# Reading a binder's interface with gluconokinase

A phenylalanine sits on a loop at one edge of our site, offering its ring to a binder. Our target is gluconokinase from Actinomycetes, and its site also includes a patch of aspartates, several arginines and some small hydrophobic surfaces.

Here is the target: MSEAGRMRIVVMGVSGAGKSTVALALAARLGGVYLDADDLHDDAARAKMAAGVPLTDEDRAPWLGRVGLAFGTAGEKGPVVIACSALRRRYRDLIRAEATAPIFFAALELDEATLGKRMAARTDHFMPVALLASQLDTLEPLETDEWGVTVSTRDSVPEVVARIVAALPAQGTIEST

And here is the helical minibinder we start from: QSLPLLTPDELADLFARVTSVEELRRSAERVEAQPLSKSDLIEIKRRTFQRMLQSDPDPEMVELVRDVFRYLIIRAQ

Co-folded model of the target and the binder:
């Protein structure tokens, strides 16, 4: 298998940063599959979210483990791109702990102009402004020892995807060593 | 009122073509009027995003559509 055929990527960032759009376009660009980490919550976590009860880190741990495991179950079909907020370093470490291969993190950095546009388009029913502020307070940027790239969402989606692809291993670089 | 049940592809077409918050709200109401499971909604979401990607969508609308599906999926049986 080529390295491109086994790429395992998390597109991370706060809600409203464009994770789904970028992850979809990236998966299409790589010929892989898109998954949304929010679809991997169990019934207990879904019940808490439906009731408006915040999830604890204890609630998140099994979910983040399932995110890591999903790379294995989906990876036989080619590259896997998962949209997941992954806001704290320890969440990213939990994802890595359950994965069978290294995970590349593409962190979407929300700039001021994009934040303003996102806030103006939102409604309270689907994404409260307070939730976004809480996620911004929670966000721990990628650290220098983390395999990944941070890209600004100021650029167009194709430009963001191109910058992520440029940071991945080059085609045909998977050599036996 | 007796609205016809829409297929997953018809629902995906409906969501992929929204251009306003009001259209998005009406599309969500069509979904809530049908007996759809969590797995049905995840499949409809997948088909919706495939269609949107082909049409060079407004990124803000993609994210709003995603937020609506998150809401619907959380509440599904």
């Amino acid at each position: 298998m080529s390295e491109a055929g086994r790429m395992r990527i998390v597109v991370m960032g706060v809600s409203g940063a464009g994770k789904s759009t970028v992850a979809l376009a990236l998966a299409a660009r790589l010929g892989g599959v898109y998954l949304d980490a929010d679809d991997l919550h169990d019934d207990a976590a879904r019940a808490k979210m439906a009731a408006g009860v915040p999830l604890t880190d204890e609630d998140r741990a099994p979910w983040l483990g399932r995110v890591g495991l999903a790379f294995g179950t989906a990876g036989e079909k080619g590259p896997v791109v998962i949209a997941c907020s992954a806001l704290r370093r320890r969440y990213r470490d939990l994802i890595r702990a359950e994965a069978t291969a290294p995970i590349f993190f593409a962190a979407l950095e929300l700039d001021e102009a994009t934040l303003g546009k996102r806030m103006a388009a939102r409604t309270d029913h689907f994404m409260p402004v307070a939730l976004l502020a809480s996620q911004l307070d929670t966000l721990e940027p990628l650290e220098t020892d983390e395999w990944g790239v941070t890209v600004s969402t100021r650029d167009s989606v194709p430009e963001v995807v191109a910058r992520i692809v440029a940071a991945l291993p080059a085609q045909g670089t998977i050599e036996s060593t | 009122q007796s609205l016809p049940l829409l297929t997953p592809d018809e629902l995906a077409d409906l969501f992929a073509r929204v251009t306003s918050v009001e259209e998005l709200r009406r599309s969500a109401e069509r979904v809530e009027a049908q007996p759809l499971s969590k797995s049905d909604l995840i499949e409809i979401k997948r088909r919706t995003f495939q269609r949107m990607l082909q049409s060079d969508p407004d990124p803000e609308m993609v994210e709003l559509v995603r937020d609506v599906f998150r809401y619907l999926i959380i509440r599904a049986q």

Every structure and binding effect you will hear about is computed, and none is measured in a laboratory. Each round makes two changes to the binder and is compared with the baseline, the best design so far. The residue we change is always the binder's, and the partners it touches are the target's.

## Helices 3 and 4

We begin with leucine 53 to isoleucine and glutamate 63 to leucine. Leu53 rests on the target's Ala25, while Glu63 lies against Gly18 and hydrogen-bonds to Thr21. If this pair is tested, it should come out far behind the baseline. No reliable pose emerges, perhaps because a leucine side chain cannot make those hydrogen bonds.

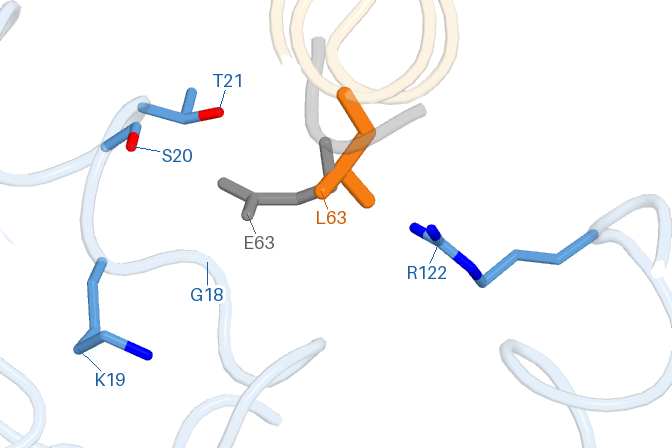
Glutamate 63 to leucine near target Gly18 and Thr21, with the old side chain gray, the new one orange and target residues blue. In every panel, a dashed line is a polar contact in that particular model; the description keeps to bonds found in a majority of the models.

Next come isoleucine 73 to tryptophan and isoleucine 74 to lysine. Both backbones hydrogen-bond to the target's Arg46, and Ile74 touches Met49 and Ala50. From what the model says, the pair likely diminishes binding sharply. The binder finds no convincing placement; a charged lysine may suit that nonpolar patch poorly.

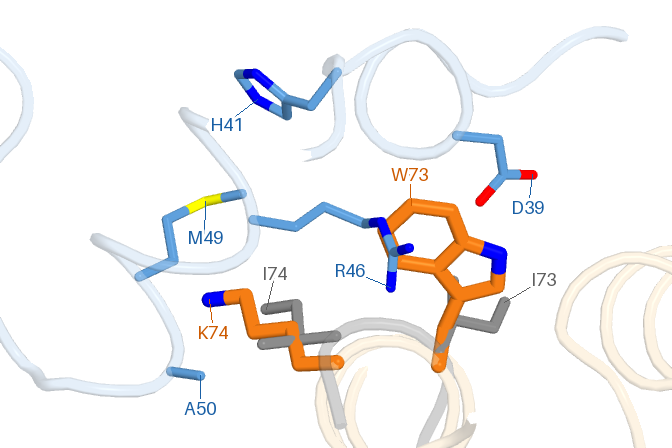
Isoleucine 73 to tryptophan and isoleucine 74 to lysine, overlaid on the baseline pose near target Arg46, Met49 and Ala50.

Now take glutamate 60 to aspartate and valine 62 to isoleucine. Glu60 grazes the target's Lys117, Arg118 and Ala121, and Val62 sits on Thr21. In this variant, predicted recognition is far better, and it becomes our baseline. Asp60 makes no lasting contact, Ile62 stays on Thr21, and the binder's Pro59 gains packing and a backbone hydrogen bond there. The extra carbon may seat the helix more snugly, though either change could be responsible.

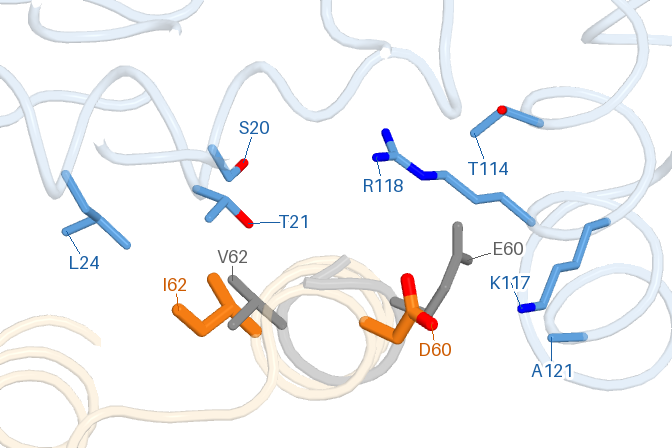
Valine 62 to isoleucine and glutamate 60 to aspartate, with target Thr21, Lys117 and Arg118.

Round four brings leucine 64 to aspartate and aspartate 67 to tyrosine. Leu64 leans on the target's Arg122, and Asp67 forms a salt bridge with it. Once these are introduced, the modelled interaction weakens greatly. Asp64 reaches His125, Phe126 and Met127, and Tyr67 meets Met127 and Leu131. These new contacts apparently cannot repay the loss of the bridge and of Pro59's hold on target Thr21.

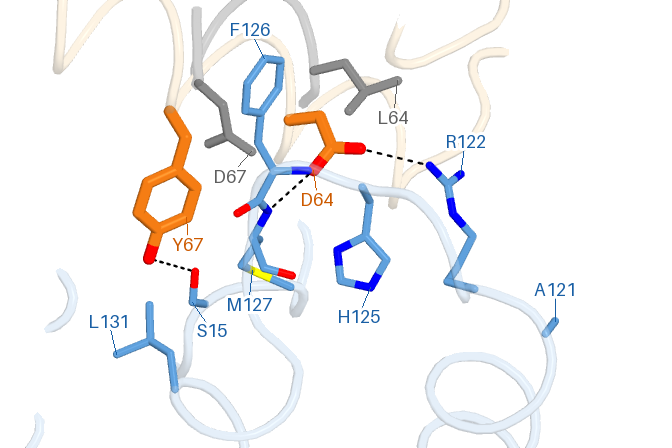
Leucine 64 to aspartate and aspartate 67 to tyrosine, with target Arg122, Phe126 and Met127.

Then we have glutamate 63 to arginine and isoleucine 74 to valine. Glu63 hydrogen-bonds to the target's Ser20 and Thr21, and Ile74 covers Met49 and Ala50. The expected effect is that binding gets much weaker. There is no dependable pose, plausibly because arginine presents hydrogen-bond donors where the target's backbone needs an acceptor.

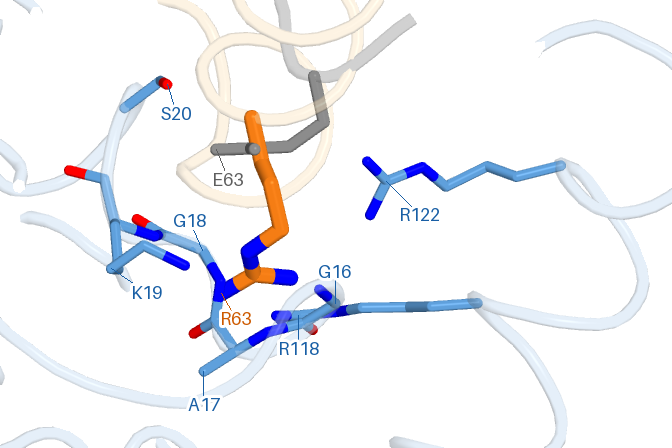
Glutamate 63 to arginine, overlaid on the baseline pose near target Gly18, Lys19 and Ser20.

## The flanks of the site

Consider valine 21 to leucine and leucine 53 to methionine. Val21 has no regular partner, and Leu53 now touches the target's Leu24. If tested, this design should come out ahead, so we carry both changes forward. Leu21 brushes Asp124, Met53 spans Leu24 and Ala25, and the binder's Ala28 gains contact with Phe126. Methionine's flexible reach may help, although it is never tried alone.

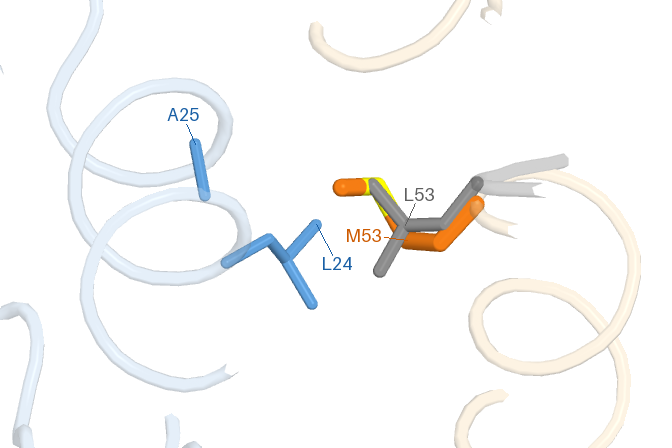
Leucine 53 to methionine, with target Leu24 and Ala25.

On this baseline we try leucine 21 to isoleucine and leucine 64 to asparagine. The old residues lie by the target's Asp124 and Arg122, respectively. The model suggests the pair has little effect on binding, and the baseline stays. Ile21 skims Ala121 and Thr123, while Asn64 hydrogen-bonds to the backbone of Ala121. Both positions seem forgiving.

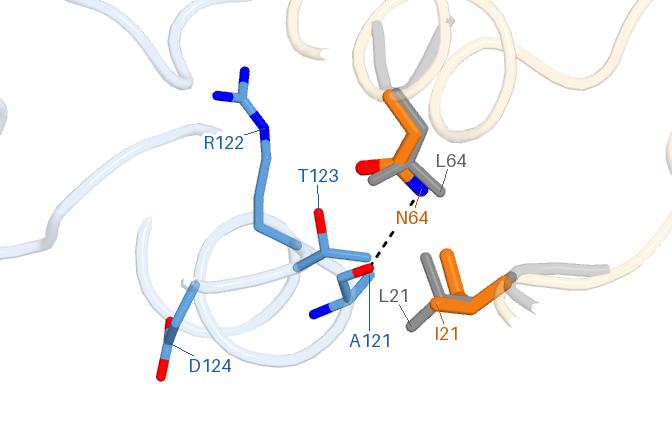
Leucine 64 to asparagine and leucine 21 to isoleucine, with target Ala121 through Asp124.

Round eight pairs glutamate 63 to tyrosine with tyrosine 71 to histidine. Glu63 holds the target's Ser20 and Thr21, and Tyr71 lies on Phe126. Here, computed recognition is much poorer. Tyr63 touches Gly16 and Arg122 without the old hydrogen bonds, His71 loses Phe126, and the bridge from the binder's Asp67 breaks. Disturbing several anchors together probably explains the drop.

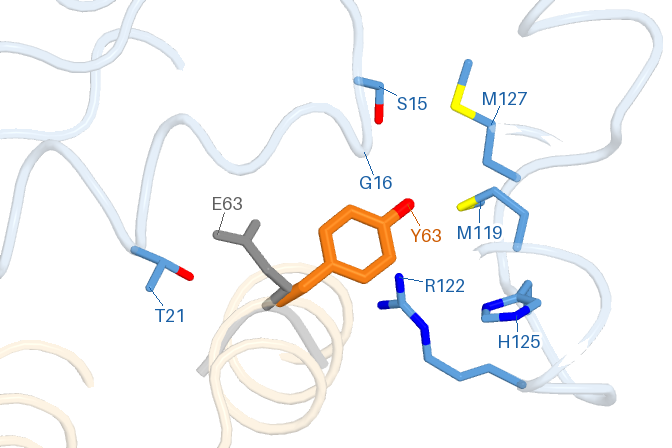
Glutamate 63 to tyrosine, with target Gly16, Thr21 and Arg122.

We move to alanine 28 to valine and isoleucine 74 to phenylalanine. Ala28 touches the target's Phe126, and Ile74 meets Arg46, Met49 and Ala50. With these in place, the predicted interaction weakens severely. No pose is trustworthy; either larger side chain might crowd its partners.

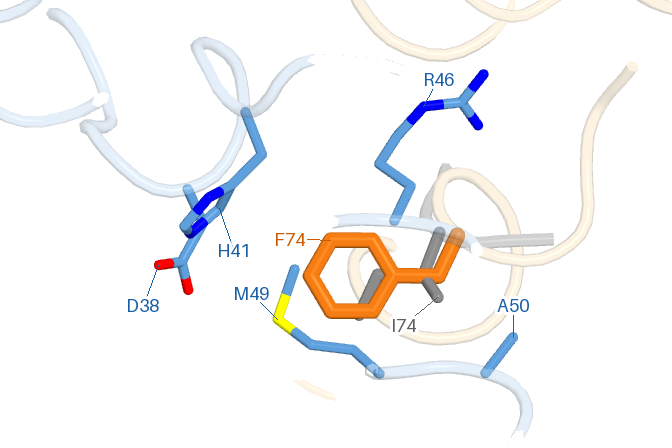
Isoleucine 74 to phenylalanine, with target Arg46, Met49 and Ala50.

Next are phenylalanine 49 to methionine and valine 68 to alanine. Phe49 contacts the target's Leu24 and Tyr34, and Val68 contacts Phe126. The predicted effect is weaker binding. The binder's Met49 keeps Leu24 but misses Tyr34, while Ala68 still reaches Phe126. Reduced hydrophobic coverage is a reasonable explanation.

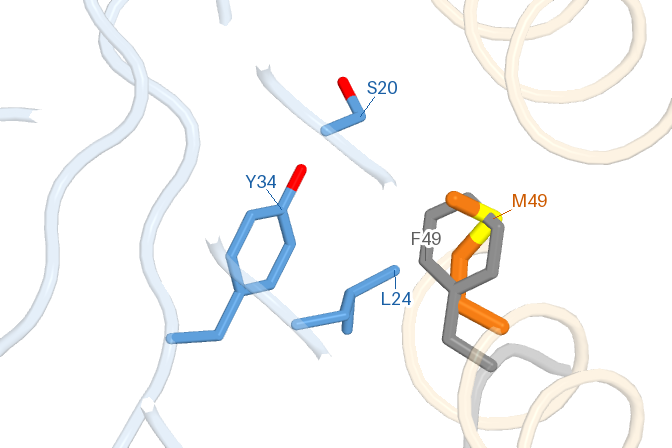
Phenylalanine 49 to methionine, with target Leu24 and Tyr34.

## Charged partners and their neighbors

Now we make arginine 25 to leucine and isoleucine 42 to arginine. Arg25 bridges to the target's Asp124 and lies on Phe126, while Ile42 rests against Asp39. If tested, the pair should fall far behind the baseline. Without a credible pose, we cannot tell whether removing one positive charge or adding the other matters more.

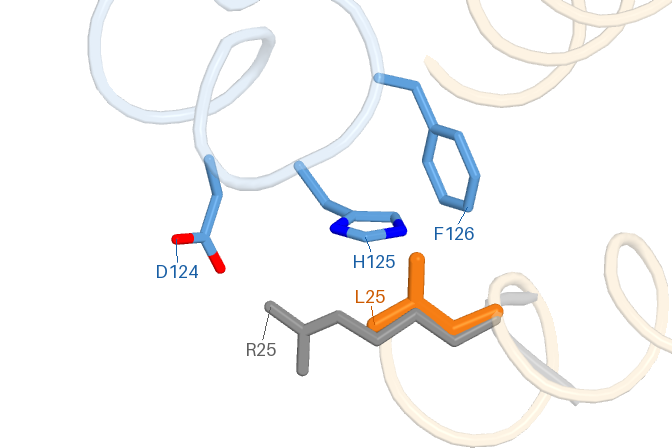
Arginine 25 to leucine, overlaid on the baseline pose near target Asp124 and Phe126.

Round twelve is glutamate 63 to glutamine with arginine 75 to isoleucine. Glu63 bonds to the target's Ser20 and Thr21, and Arg75 touches Ala50. By the model's account, this likely diminishes binding greatly. Gln63 keeps the same contacts, but Ile75 leaves Ala50, and the binder's Arg25 and Ala28 slip off Phe126. Glutamate's charge may matter beyond its hydrogen bonds, or position 75 may bear the cost.

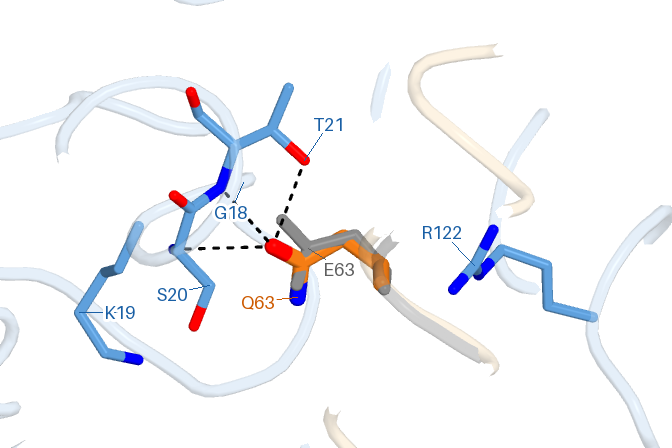
Glutamate 63 to glutamine, with target Gly18, Ser20 and Thr21.

Take leucine 21 to methionine and leucine 64 to methionine, beside the target's Asp124 and Arg122, respectively. In this variant, predicted recognition is intact, and we keep the baseline. Met21 settles against Asp124, while Met64 only grazes Ala121 and Arg122. These contacts look peripheral.

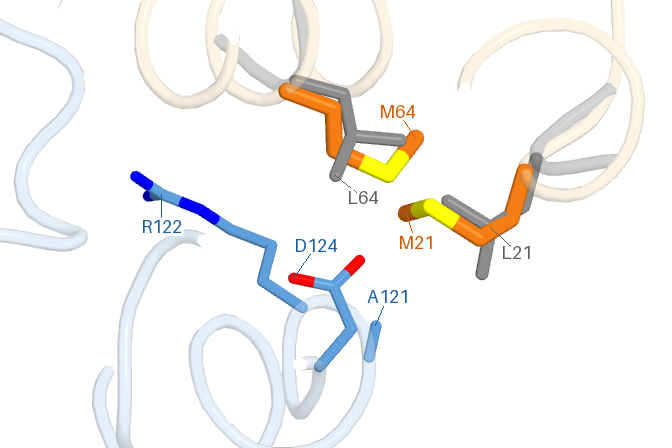
Leucine 21 and leucine 64 to methionine, with target Ala121, Arg122 and Asp124.

Then come arginine 66 to glycine and isoleucine 74 to glutamate. Arg66 touches the target's Ser20 and bridges Asp36 and Asp38; Ile74 meets Arg46, Met49 and Ala50. Once both are introduced, the computed interaction weakens dramatically. Gly66 loses its partners, and Glu74 keeps Met49 and Ala50 without the Arg46 bond. Losing two salt bridges probably hurts, and glycine may also loosen the helix.

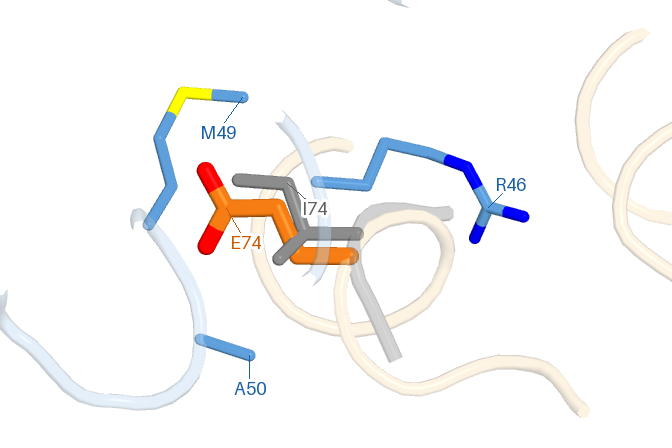
Isoleucine 74 to glutamate, with target Arg46, Met49 and Ala50.

We revisit alanine 28 to valine, now with arginine 75 to lysine. The old residues touch the target's Phe126 and Ala50, respectively. Binding is expected to get far weaker. Val28 stays on Phe126, but the binder's Arg25 comes off it, and Lys75 loses Ala50. Valine may crowd the ring, or lysine may be a poor stand-in for arginine's flat end.

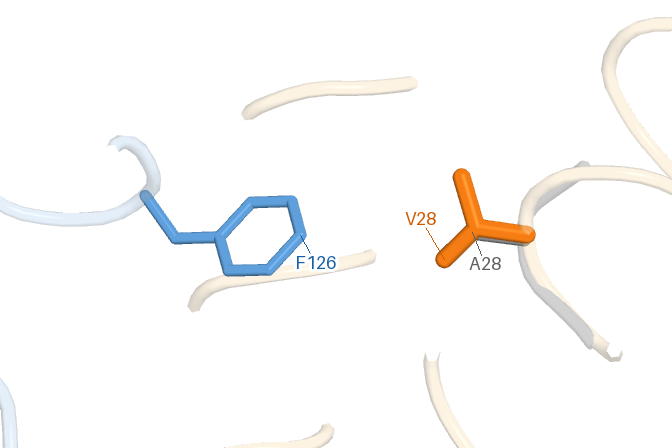
Alanine 28 to valine, with target Phe126.

Round sixteen combines leucine 64 to glycine with arginine 70 to glutamine. Leu64 leans on the target's Arg122, while Arg70 bridges Asp38 and touches Met127. If tested, this should come out about level with the baseline, which stays. Gly64 hardly reaches Arg122, and Gln70 hydrogen-bonds to Asp38, suggesting that a neutral donor can serve here.

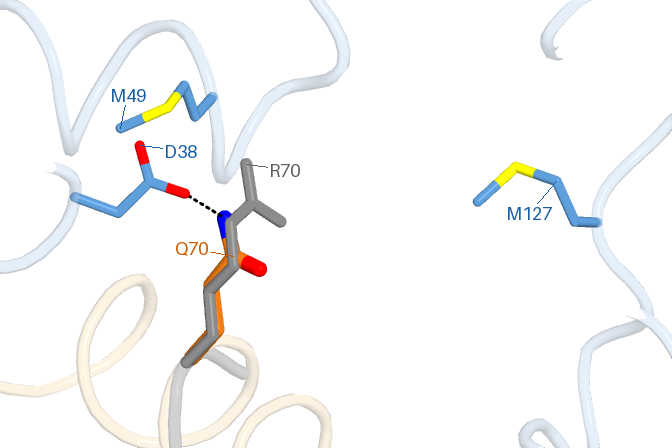
Arginine 70 to glutamine, with target Asp38 and Met127.

Now consider phenylalanine 49 to glutamate and glutamate 63 to leucine. Phe49 covers the target's Leu24 and Tyr34, and Glu63 bonds to Ser20 and Thr21. From what the model says, binding likely falls steeply. No pose can be trusted, which fits putting charge on a hydrophobic patch and a hydrocarbon among polar backbone groups.

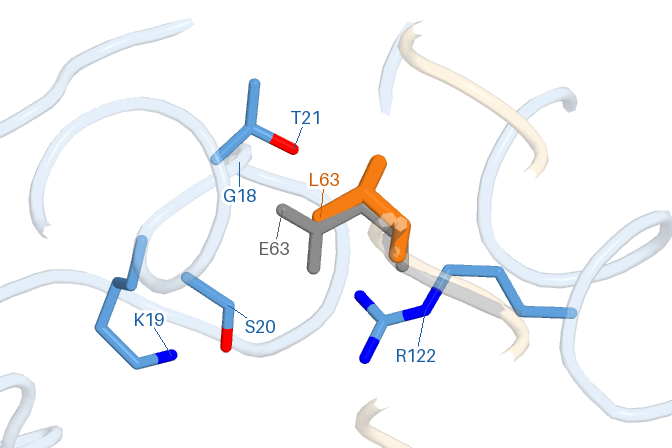
Glutamate 63 to leucine, overlaid on the baseline pose near target Gly18, Ser20 and Thr21.

We turn to arginine 25 to lysine and isoleucine 74 to leucine. Arg25 engages the target's Asp124 and Phe126, and Ile74 engages Arg46, Met49 and Ala50. Predicted recognition is essentially intact, and the baseline stands. Lys25 keeps Phe126 without the salt bridge, and Leu74 lies against Arg46 and Met49. Similar size and chemistry seem sufficient.

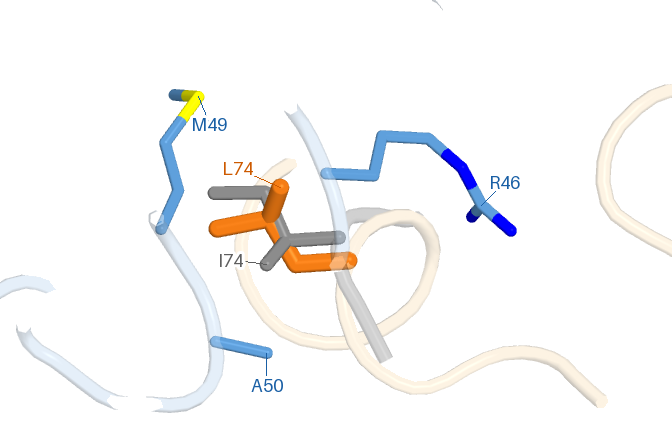
Isoleucine 74 to leucine, with target Arg46, Met49 and Ala50.

## The whole interface

Our best design comes from round six and carries Leu21, Met53, Asp60 and Ile62. It has a confidently modelled interface and is predicted to bind far better than the start.

Here is its sequence: QSLPLLTPDELADLFARVTSLEELRRSAERVEAQPLSKSDLIEIKRRTFQRMMQSDPDPDMIELVRDVFRYLIIRAQ

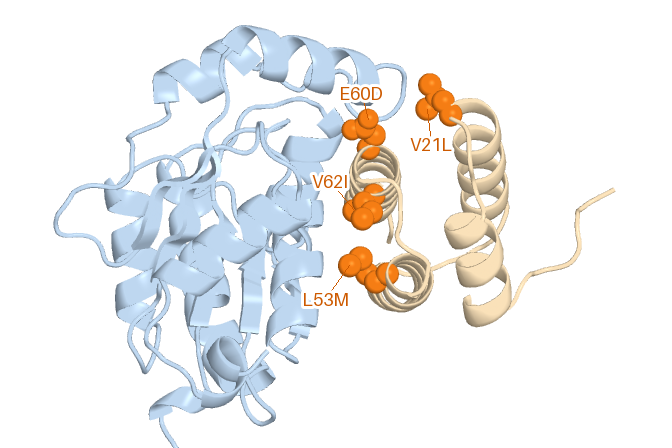
The final complex, with the target pale blue, the binder pale orange and the side chains that differ from the start as orange spheres.

So what does this target want? Since the changes come in pairs, our answers are inferences. The predictions favor a glutamate at binder position 63, facing the target's Ser20 and Thr21 backbone, with Pro59 and Ile62 packed alongside. They favor complementary charges: the binder's Lys45 and Arg66 against the aspartate patch, and its Asp67 against target Arg122.

Around that center, they favor fitted packing. The binder's Phe49 and Met53 cover target Leu24, its Ala28, Val68 and Tyr71 surround Phe126, and isoleucine or leucine at 74 meets target Met49. Binder positions 21 and 64 accept variety, 25 accepts lysine, and 70 accepts glutamine.

The predictions argue against replacing the binder's Glu63 or Arg75, enlarging its Ala28, giving up the bridges at 66 and 67, or putting charge at 49 or 74.